# Reshaping a minibinder for a cyanobacterial DUF6745 protein

The target was a DUF6745 domain-containing protein from Cyanophyceae, and the sequence used may represent just one domain of it.

Target sequence: MIPKYRDKWRFIENSLELISRDNIIEVINAAYFSTGYPEPEILFYNNPLIAIQEVTCIKDFKIYLGRDIHIKFYKRVFEHLEYGLKQQLDANLFIRLRNQTLYTEYPYYSTNDKPQICYFSHSIINCLREQIIADLEKTNAELEYSDVLYFTSNFTRPAEWAAWACMFDFCISVLKCHYDKRKWQVIQQLIQNSGFLFMYENVCIAINRPSKLSYDEENLLHGDEEPALQFADGYDIYANHGKSPFVS

The site combined a helical face with neighboring strands, loops and the target's C-terminal tail. Facing it was a minibinder of 65 residues with three helices.

Starting binder: NRFKRRKKRIYLQLRHVRSKDRAEEILEDLKELYEEVVEDGDEEDLDIVYRLFDYLFSVLFSRFR

In silico complex, binder last:
């Protein structure tokens, strides 16, 4: 049963399906409500570099956008749901479920004849951040590092939550755990219906899904002499076996 | 501001760090800065320190897994 749920959420994680603006507006509004915030203004951009370049042209853009809410969303939605599920299960069972869905040093991996592809990716958002920082240094050298970090520390890919969603889905659907239905629905909808987000108090910046994603045999972001990730408008992201190229 | 140069120095060190051992040394410097900022810094100083922690952890994962 766990492999079936891993296949489900792996498929969802890798979706390149175009995002419906109507659907993502509903999902973002529900996510803000679940976090305790009013509905934001929603801005749409094709890639994160263009989004940052255009938004930094707004006078007093940090006042306009507000503070990050990404950590509050994690605490008030994600951790709340996880804690409620964890409390209903034997601790050994919960650890075994986590190990079947997340990267860990669990004996399960040691029983395979050779390393299998990791179930879910972790490298995409970190590689994107590194390349965005490097590209902004070239194109917008006037930006202070604190302004760059204001964006890149809040940059989020909900599809990367698929590993946690696999575990939650198994607890809820198979083990019949009680759960907060609205919080679980928000998590699923963000994973299924969004690309990348910058979540601020007053504004949510929504970025389209990539048009290309490629991975190595270990499920790490990778491209052989070509971009590992592309946005439809031609912003290309490079990675070598989950590692960003160094800038120096 | 008392912390301005140290915060920027840590950022530049993270931009160019090439080893996990060096990144861990930067982490210790950042922890020390955090303790001083909690004592004597303002909210903006603390916000930047949190973002420097986020960046350092991203560096550890993206360069030195």
């Amino acid at each position: 049963m766990i492999p079936k749920y891993r296949d489900k959420w792996r498929f969802i994680e890798n979706s390149l399906e175009l995002i419906s603006r109507d659907n993502i507006i509903e999902v973002i509004n529900a996510a803000y409500f679940s976090t305790g915030y009013p509905e934001p203004e929603i801005l749409f951009y094709n890639n994160p570099l263009i989004a940052i370049q255009e938004v930094t042209c707004i006078k007093d853009f940090k006042i306009y956008l507000g503070r990050d809410i990404h950590i509050k969303f994690y605490k008030r939605v994600f951790e709340h749901l996880e804690y409620g599920l964890k409390q209903q299960l034997d601790a050994n069972l919960f650890i075994r479920l986590r190990n079947q869905t997340l990267y860990t040093e669990y004996p399960y991996y040691s029983t395979n004849d050779k390393p299998q592809i990791c179930y879910f990716s972790h490298s995409i958002i970190n590689c994107l951040r590194e390349q965005i920082i490097a590209d902004l240094e070239k194109t917008n050298a006037e930006l202070e590092y604190s302004d760059v970090l204001y964006f890149t520390s809040n940059f989020t890919r909900p599809a990367e939550w698929a590993a946690w969603a696999c575990m939650f889905d198994f607890c809820i659907s198979v083990l019949k755990c009680h759960y907060d239905k609205r919080k679980w629905q928000v998590i699923q909808q963000l994973i299924q219906n969004s690309g990348f987000l910058f979540m601020y108090e007053n504004v949510c910046i929504a970025i389209n899904r990539p048009s290309k994603l490629s991975y190595d045999e270990e499920n790490l972001l990778h491209g052989d002499e070509e971009p590992a990730l592309q946005f439809a408008d031609g912003y290309d992201i490079y990675a070598n076996h989950g590692k960003s190229p160094f800038v120096s | 501001n008392r912390f301005k140069r140290r915060k920027k120095r840590i950022y530049l060190q993270l931009r160019h760090v090439r080893s996990k051992d060096r990144a861990e040394e930067i982490l210790e410097d950042l922890k020390e800065l955090y303790e001083e900022v909690v004592e004597d810094g303002d909210e903006e100083d603390l916000d930047i320190v949190y973002r420097l922690f986020d960046y350092l952890f991203s560096v550890l994962f993206s360069r030195f897994r």

All structures and changes in binding described here were predicted by a computational model, not observed in experiments. Each design was made by substituting binder residues in the best sequence so far, called the template, and was then compared with it.

## The target's helical face and tail

The first design, K8→R/R15→V/R51→K/V59→A, was predicted to weaken binding severely. In the starting binder, K8 in helix 1 had rested against the target's Y145, while R15 lay on I133 and formed a salt bridge with E137. In helix 3, R51 had paired with the target's D68 and both packed against and hydrogen-bonded to L149, Y150 and S153, whereas V59 only grazed E130.

The variant could not be placed reliably on the target. Removing two well-connected arginines was a plausible cause, but with four substitutions at once, none could be singled out. The starting sequence remained the template.

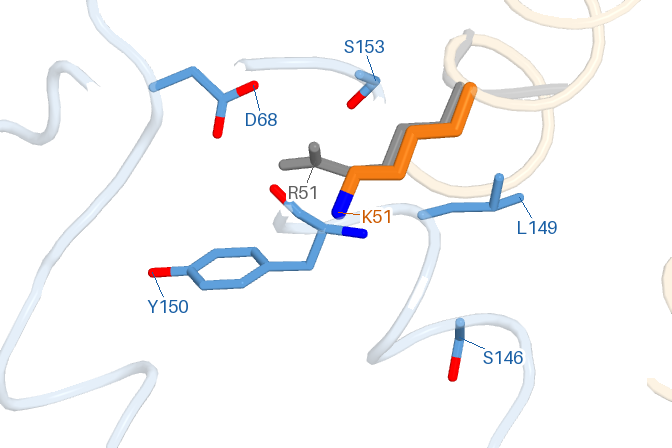
R51→K laid onto the earlier pose near the target's D68, L149, Y150 and S153, with the old side chain gray, the new one orange and target residues blue. The close-ups each come from a single predicted structure, whose polar contacts are dashed; a bond that most other predictions lack is treated as absent in the text.

With H16→R, in helix 1, predicted affinity rose sharply. Histidine had only brushed S248, the target's last residue, and arginine did the same, so the contacts did not explain the gain. A longer, more consistently positive side chain might have suited the chain end or steadied the binder's helix, but these were only possibilities. R16 was carried forward in the new template.

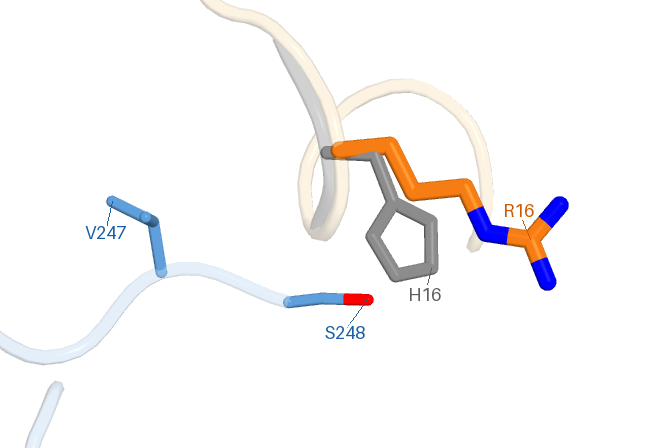
H16→R beside the target's V247 and S248.

S62→D, near the end of helix 3, scored below the template. Serine had packed against the target's N126, hydrogen-bonded to E130 and made a backbone hydrogen bond with S244. Aspartate retained only the packing. Elsewhere, the binder's Y55 gained contact with E130, while its F61 lost contact with the target's P107. A carboxylate cannot donate a hydrogen bond as a hydroxyl does, and it was probably repelled by the acidic E130. Serine was kept.

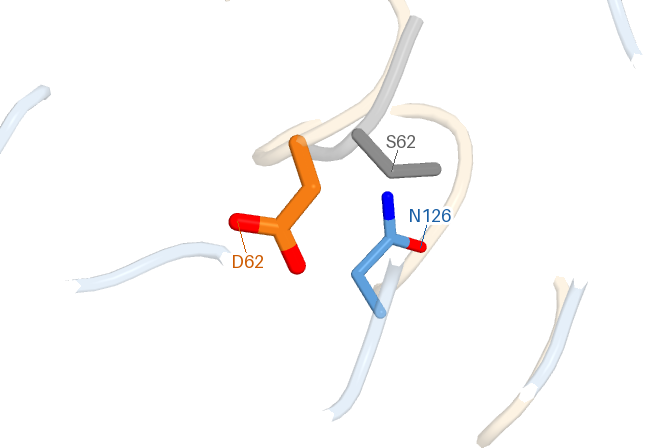
S62→D next to the target's N126, with the old binder laid onto the new pose.

Predicted affinity was much lower with R15→K, even though the charge was preserved. In the template, this helix 1 arginine formed salt bridges with the target's E130 and E137 and lay across I133. Lysine held on to E137 alone. The binder's D54 also lost its salt bridge to the target's R129, although S58 and S62 gained packing against the target's N126 and C127, respectively.

Arginine ends in a broad, flat guanidinium group that can donate hydrogen bonds in several directions. Lysine's compact tip apparently could not span the same acidic patch, and R15 stayed.

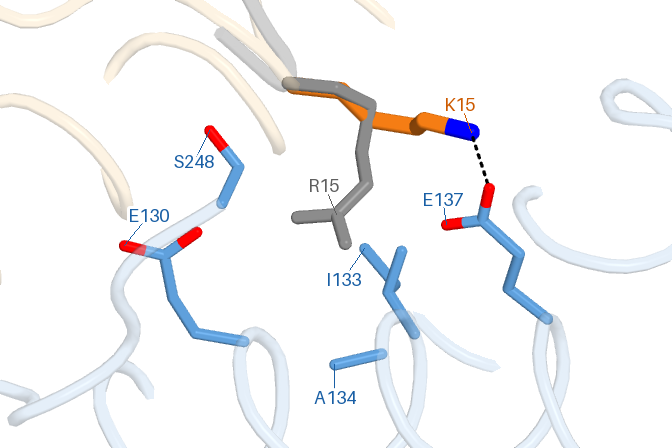
R15→K among the target's E130, I133, A134 and E137.

R51→F, in helix 3, was predicted to weaken binding. Phenylalanine still packed against the target's L149, Y150 and S153, but it gave up the salt bridge to D68 and the hydrogen bonds to S153 and the nearby backbone. The binder's K8 and Y11 picked up hydrogen bonds to the target's Y145 and E137, while F61 came away from P107. The result suggested that filling this space was only part of arginine's job, and that its polar tip mattered too. The substitution was dropped.

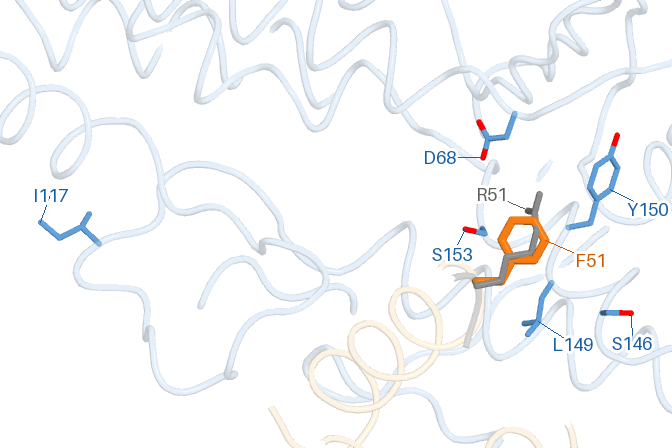
R51→F near the target's D68, L149, Y150 and S153.

For V59→M, also in helix 3, predicted affinity fell steeply. Valine had made only a glancing contact with the target's E130, and methionine found no lasting partner. The binder shifted on the target, and its S58 lost a hydrogen bond to N126. New contacts from the binder's K8, R18 and Y55, to the target's Y145, S248 and E130 respectively, did not compensate. The longer side chain may have disturbed how helix 3 was seated, so valine was retained.

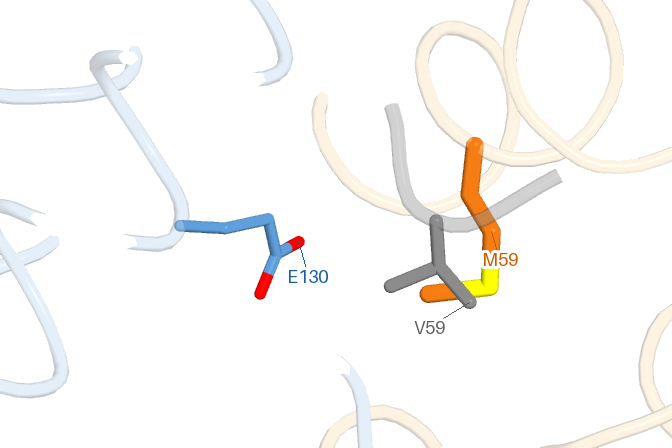
V59→M close to the target's E130.

## Helix 2, the adjoining loop and the hydrophobic patch

The design with E35→Y scored far below the template. This helix 2 glutamate had formed a salt bridge with K114, on a target strand, whereas tyrosine made no persistent contact. The salt bridge between the binder's D54 and the target's R129 disappeared as well. Charge pairing seemed to help hold this flank in place, and a neutral ring at this position offered no replacement. The template kept E35.

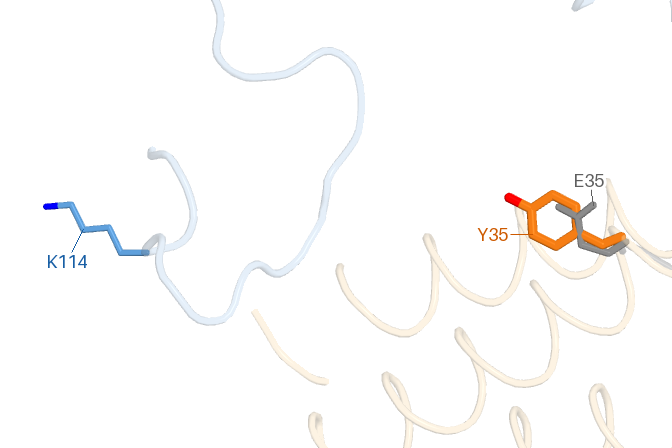
E35→Y facing the target's K114.

R18→L, in the loop after helix 1, brought a large fall in predicted affinity. Arginine had hydrogen-bonded to the backbone of the target's S248. With leucine, the model found no dependable arrangement of the complex, so there were no new contacts to inspect. Leucine's side chain cannot form hydrogen bonds and was probably a poor match for a polar chain end. It was not adopted.

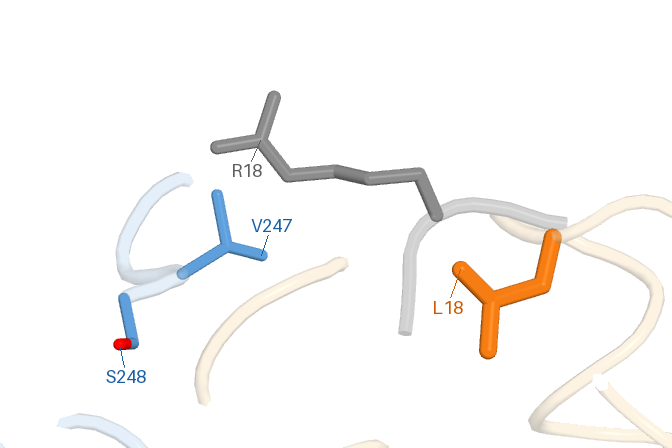
R18→L laid onto the earlier pose by the target's V247 and S248.

Y55→M was predicted to weaken binding greatly. From the middle of helix 3, tyrosine had covered the target's hydrophobic I133 and L149, and without it the binder's placement became uncertain. Methionine is hydrophobic too, but it is narrow and flexible. The patch appeared to need the broad, rigid surface of a ring, perhaps helped by a hydroxyl that had bonded to the target's E130 in the starting complex. Y55 remained.

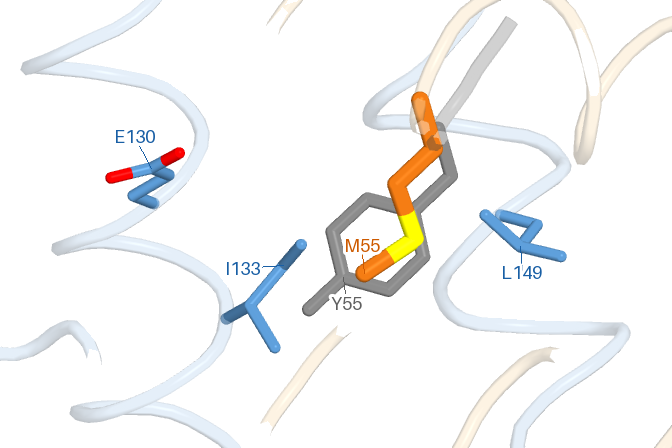
Y55→M near the target's E130, I133 and L149.

## The surfaces around K114 and N126

Predicted affinity was higher with K31→Y, in helix 2. Lysine had made no sustained contact with the target, whereas tyrosine packed against its K114. The binder's Y55 also gained packing against the target's E130. An aromatic ring can lie along the hydrocarbon part of a lysine, and the substitution removed a positive charge near another one. Either effect could have helped. This design became the template, carrying both R16 and Y31.

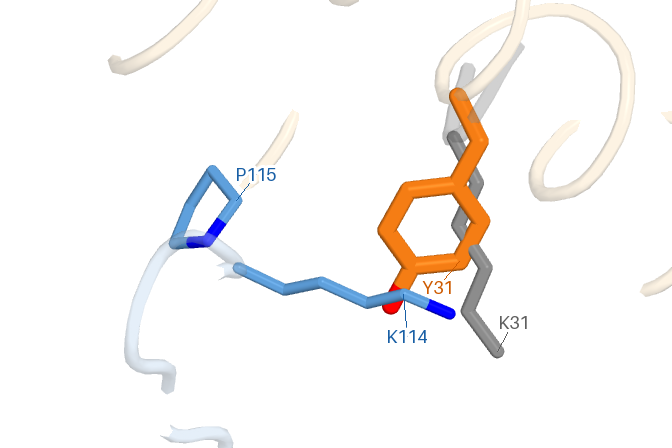
K31→Y alongside the target's K114 and P115.

S62→N left predicted affinity essentially unchanged. Asparagine packed against the target's N126 just as serine did in this template, although the binder's R18 lost its hydrogen bond to the S248 backbone. Asparagine is about the size of aspartate but neutral, which supported the idea that charge, more than bulk, had been the problem with S62→D. With no gain to keep, the template stayed as it was.

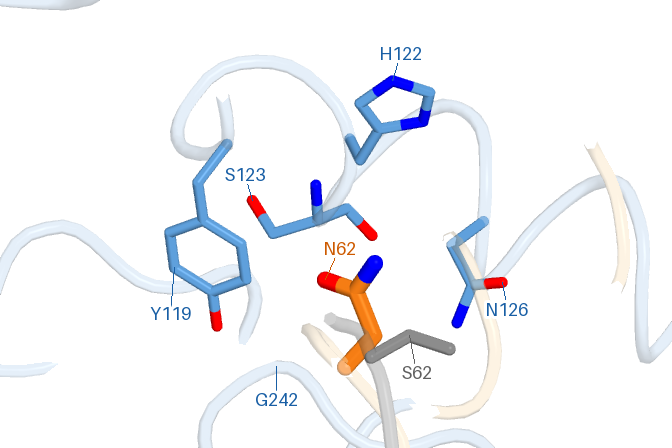
S62→N amid the target's Y119, H122, S123, N126 and G242.

With Y31→L, predicted affinity fell. Where tyrosine had lain against the target's K114, leucine scarcely reached it. The binder's F53 and F57 gained packing on the target's I117 and Y109, but this did not make up the difference. Tyrosine had now scored above both lysine and leucine at this helix 2 position, suggesting that the ring's reach and flat face mattered beyond simply removing a charge. Y31 was kept.

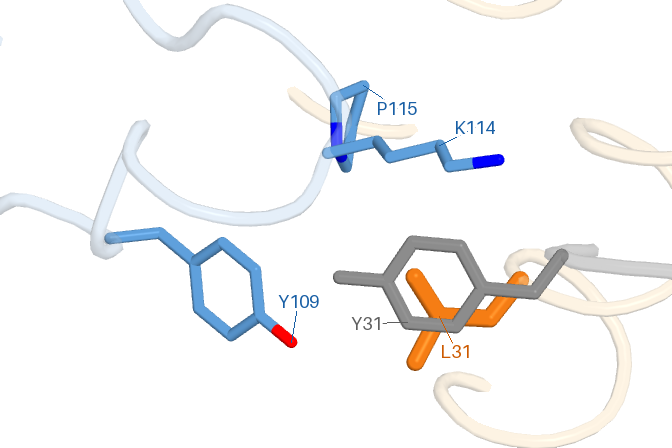
Y31→L near the target's Y109, K114 and P115.

The combination K7→L/E39→R/S58→G/F61→Y was predicted to strengthen binding. Position 7, in helix 1, only skimmed the target's Y145 before and after, and position 39, in helix 2, had no regular target partner in either form. In helix 3, glycine gave up the hydrogen bond from S58 to the target's N126. Y61 made only light contact with the target's Y106, whereas F61 had packed on P107 and I117.

The substituted positions thus lost contacts overall and did not account for the improvement. The one gain was elsewhere, where the binder's Y34 settled against the target's K114. A small adjustment in fit might have been responsible, but no single substitution could be credited. All four passed into the template.

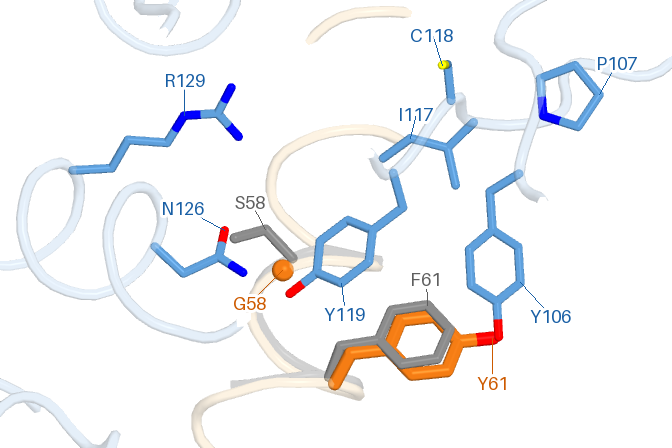
F61→Y and S58→G near the target's Y106, P107, I117, N126 and R129.

## The contacts with Y145 and R67

Y11→I, in helix 1, scored far below the template. Tyrosine had packed against the target's Y145 and L149, and the isoleucine variant yielded no trustworthy binding geometry. A shorter, branched side chain probably could not cover both residues. As at position 55, hydrophobic character alone seemed insufficient to replace the ring, and tyrosine was retained.

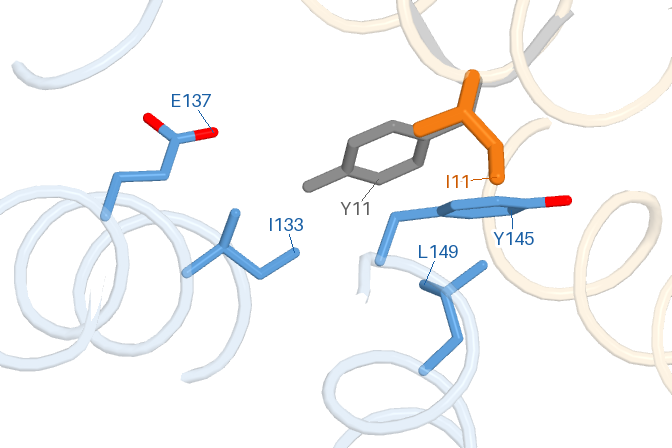
Y11→I laid onto the earlier pose near the target's I133, E137, Y145 and L149.

E43→D, toward the start of helix 3, scored about level with the template. Glutamate had formed a salt bridge with the target's R67, which the shorter aspartate only just approached. The binder's R65 also lost its packing against the target's L220. Both contacts therefore seemed dispensable, perhaps because water competes well for exposed charged groups. The template was left unchanged.

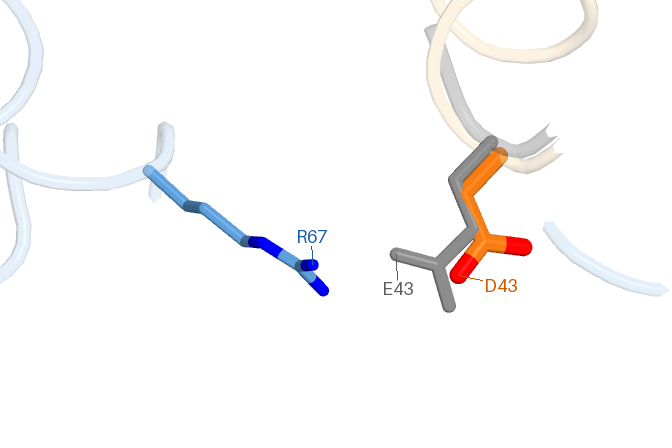
E43→D opposite the target's R67.

## The interface as a whole

The best design overall carried K7→L/H16→R/K31→Y/E39→R/S58→G/F61→Y. Its predicted affinity was far higher than that of the starting binder, and its interface was modelled with confidence.

Final binder: NRFKRRLKRIYLQLRRVRSKDRAEEILEDLYELYEEVVRDGDEEDLDIVYRLFDYLFGVLYSRFR

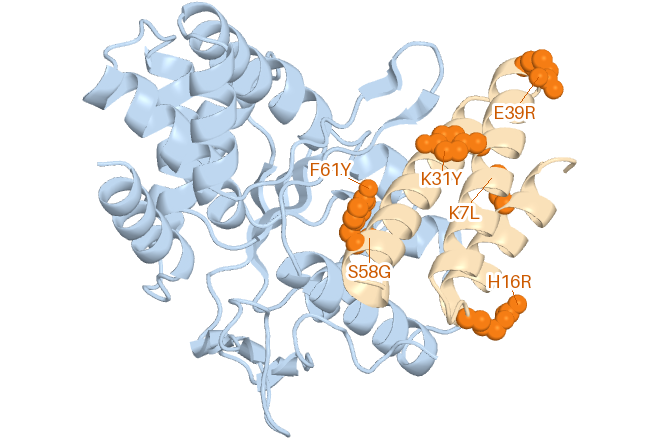
The whole final complex, with the target pale blue, the binder pale orange and the side chains that differ from the start shown as orange spheres.

At the center of the interface, the predictions favored tyrosines at binder positions 11 and 55, covering the target's I133, Y145 and L149. Around these they favored arginines: R15 spanning the target's E130 and E137, R51 joining D68 to the surface around Y150 and S153, and R16 and R18 near the tail. On helix 2, they favored an acid at 35 and a tyrosine at 31, near the target's K114, although Y34 supplied the main packing there in the final complex. Position 62 accepted serine or asparagine, and position 43 either acid.

The choices to avoid, according to the model, were aliphatic replacements for these tyrosines, lysine at 15, hydrophobic residues at 18 or 51, tyrosine at 35, methionine at 59 and a negative charge at 62. Overall, the predictions favored broad rings on the target's hydrophobic patch, flanked by long side chains whose charge and hydrogen bonding matched its polar rim.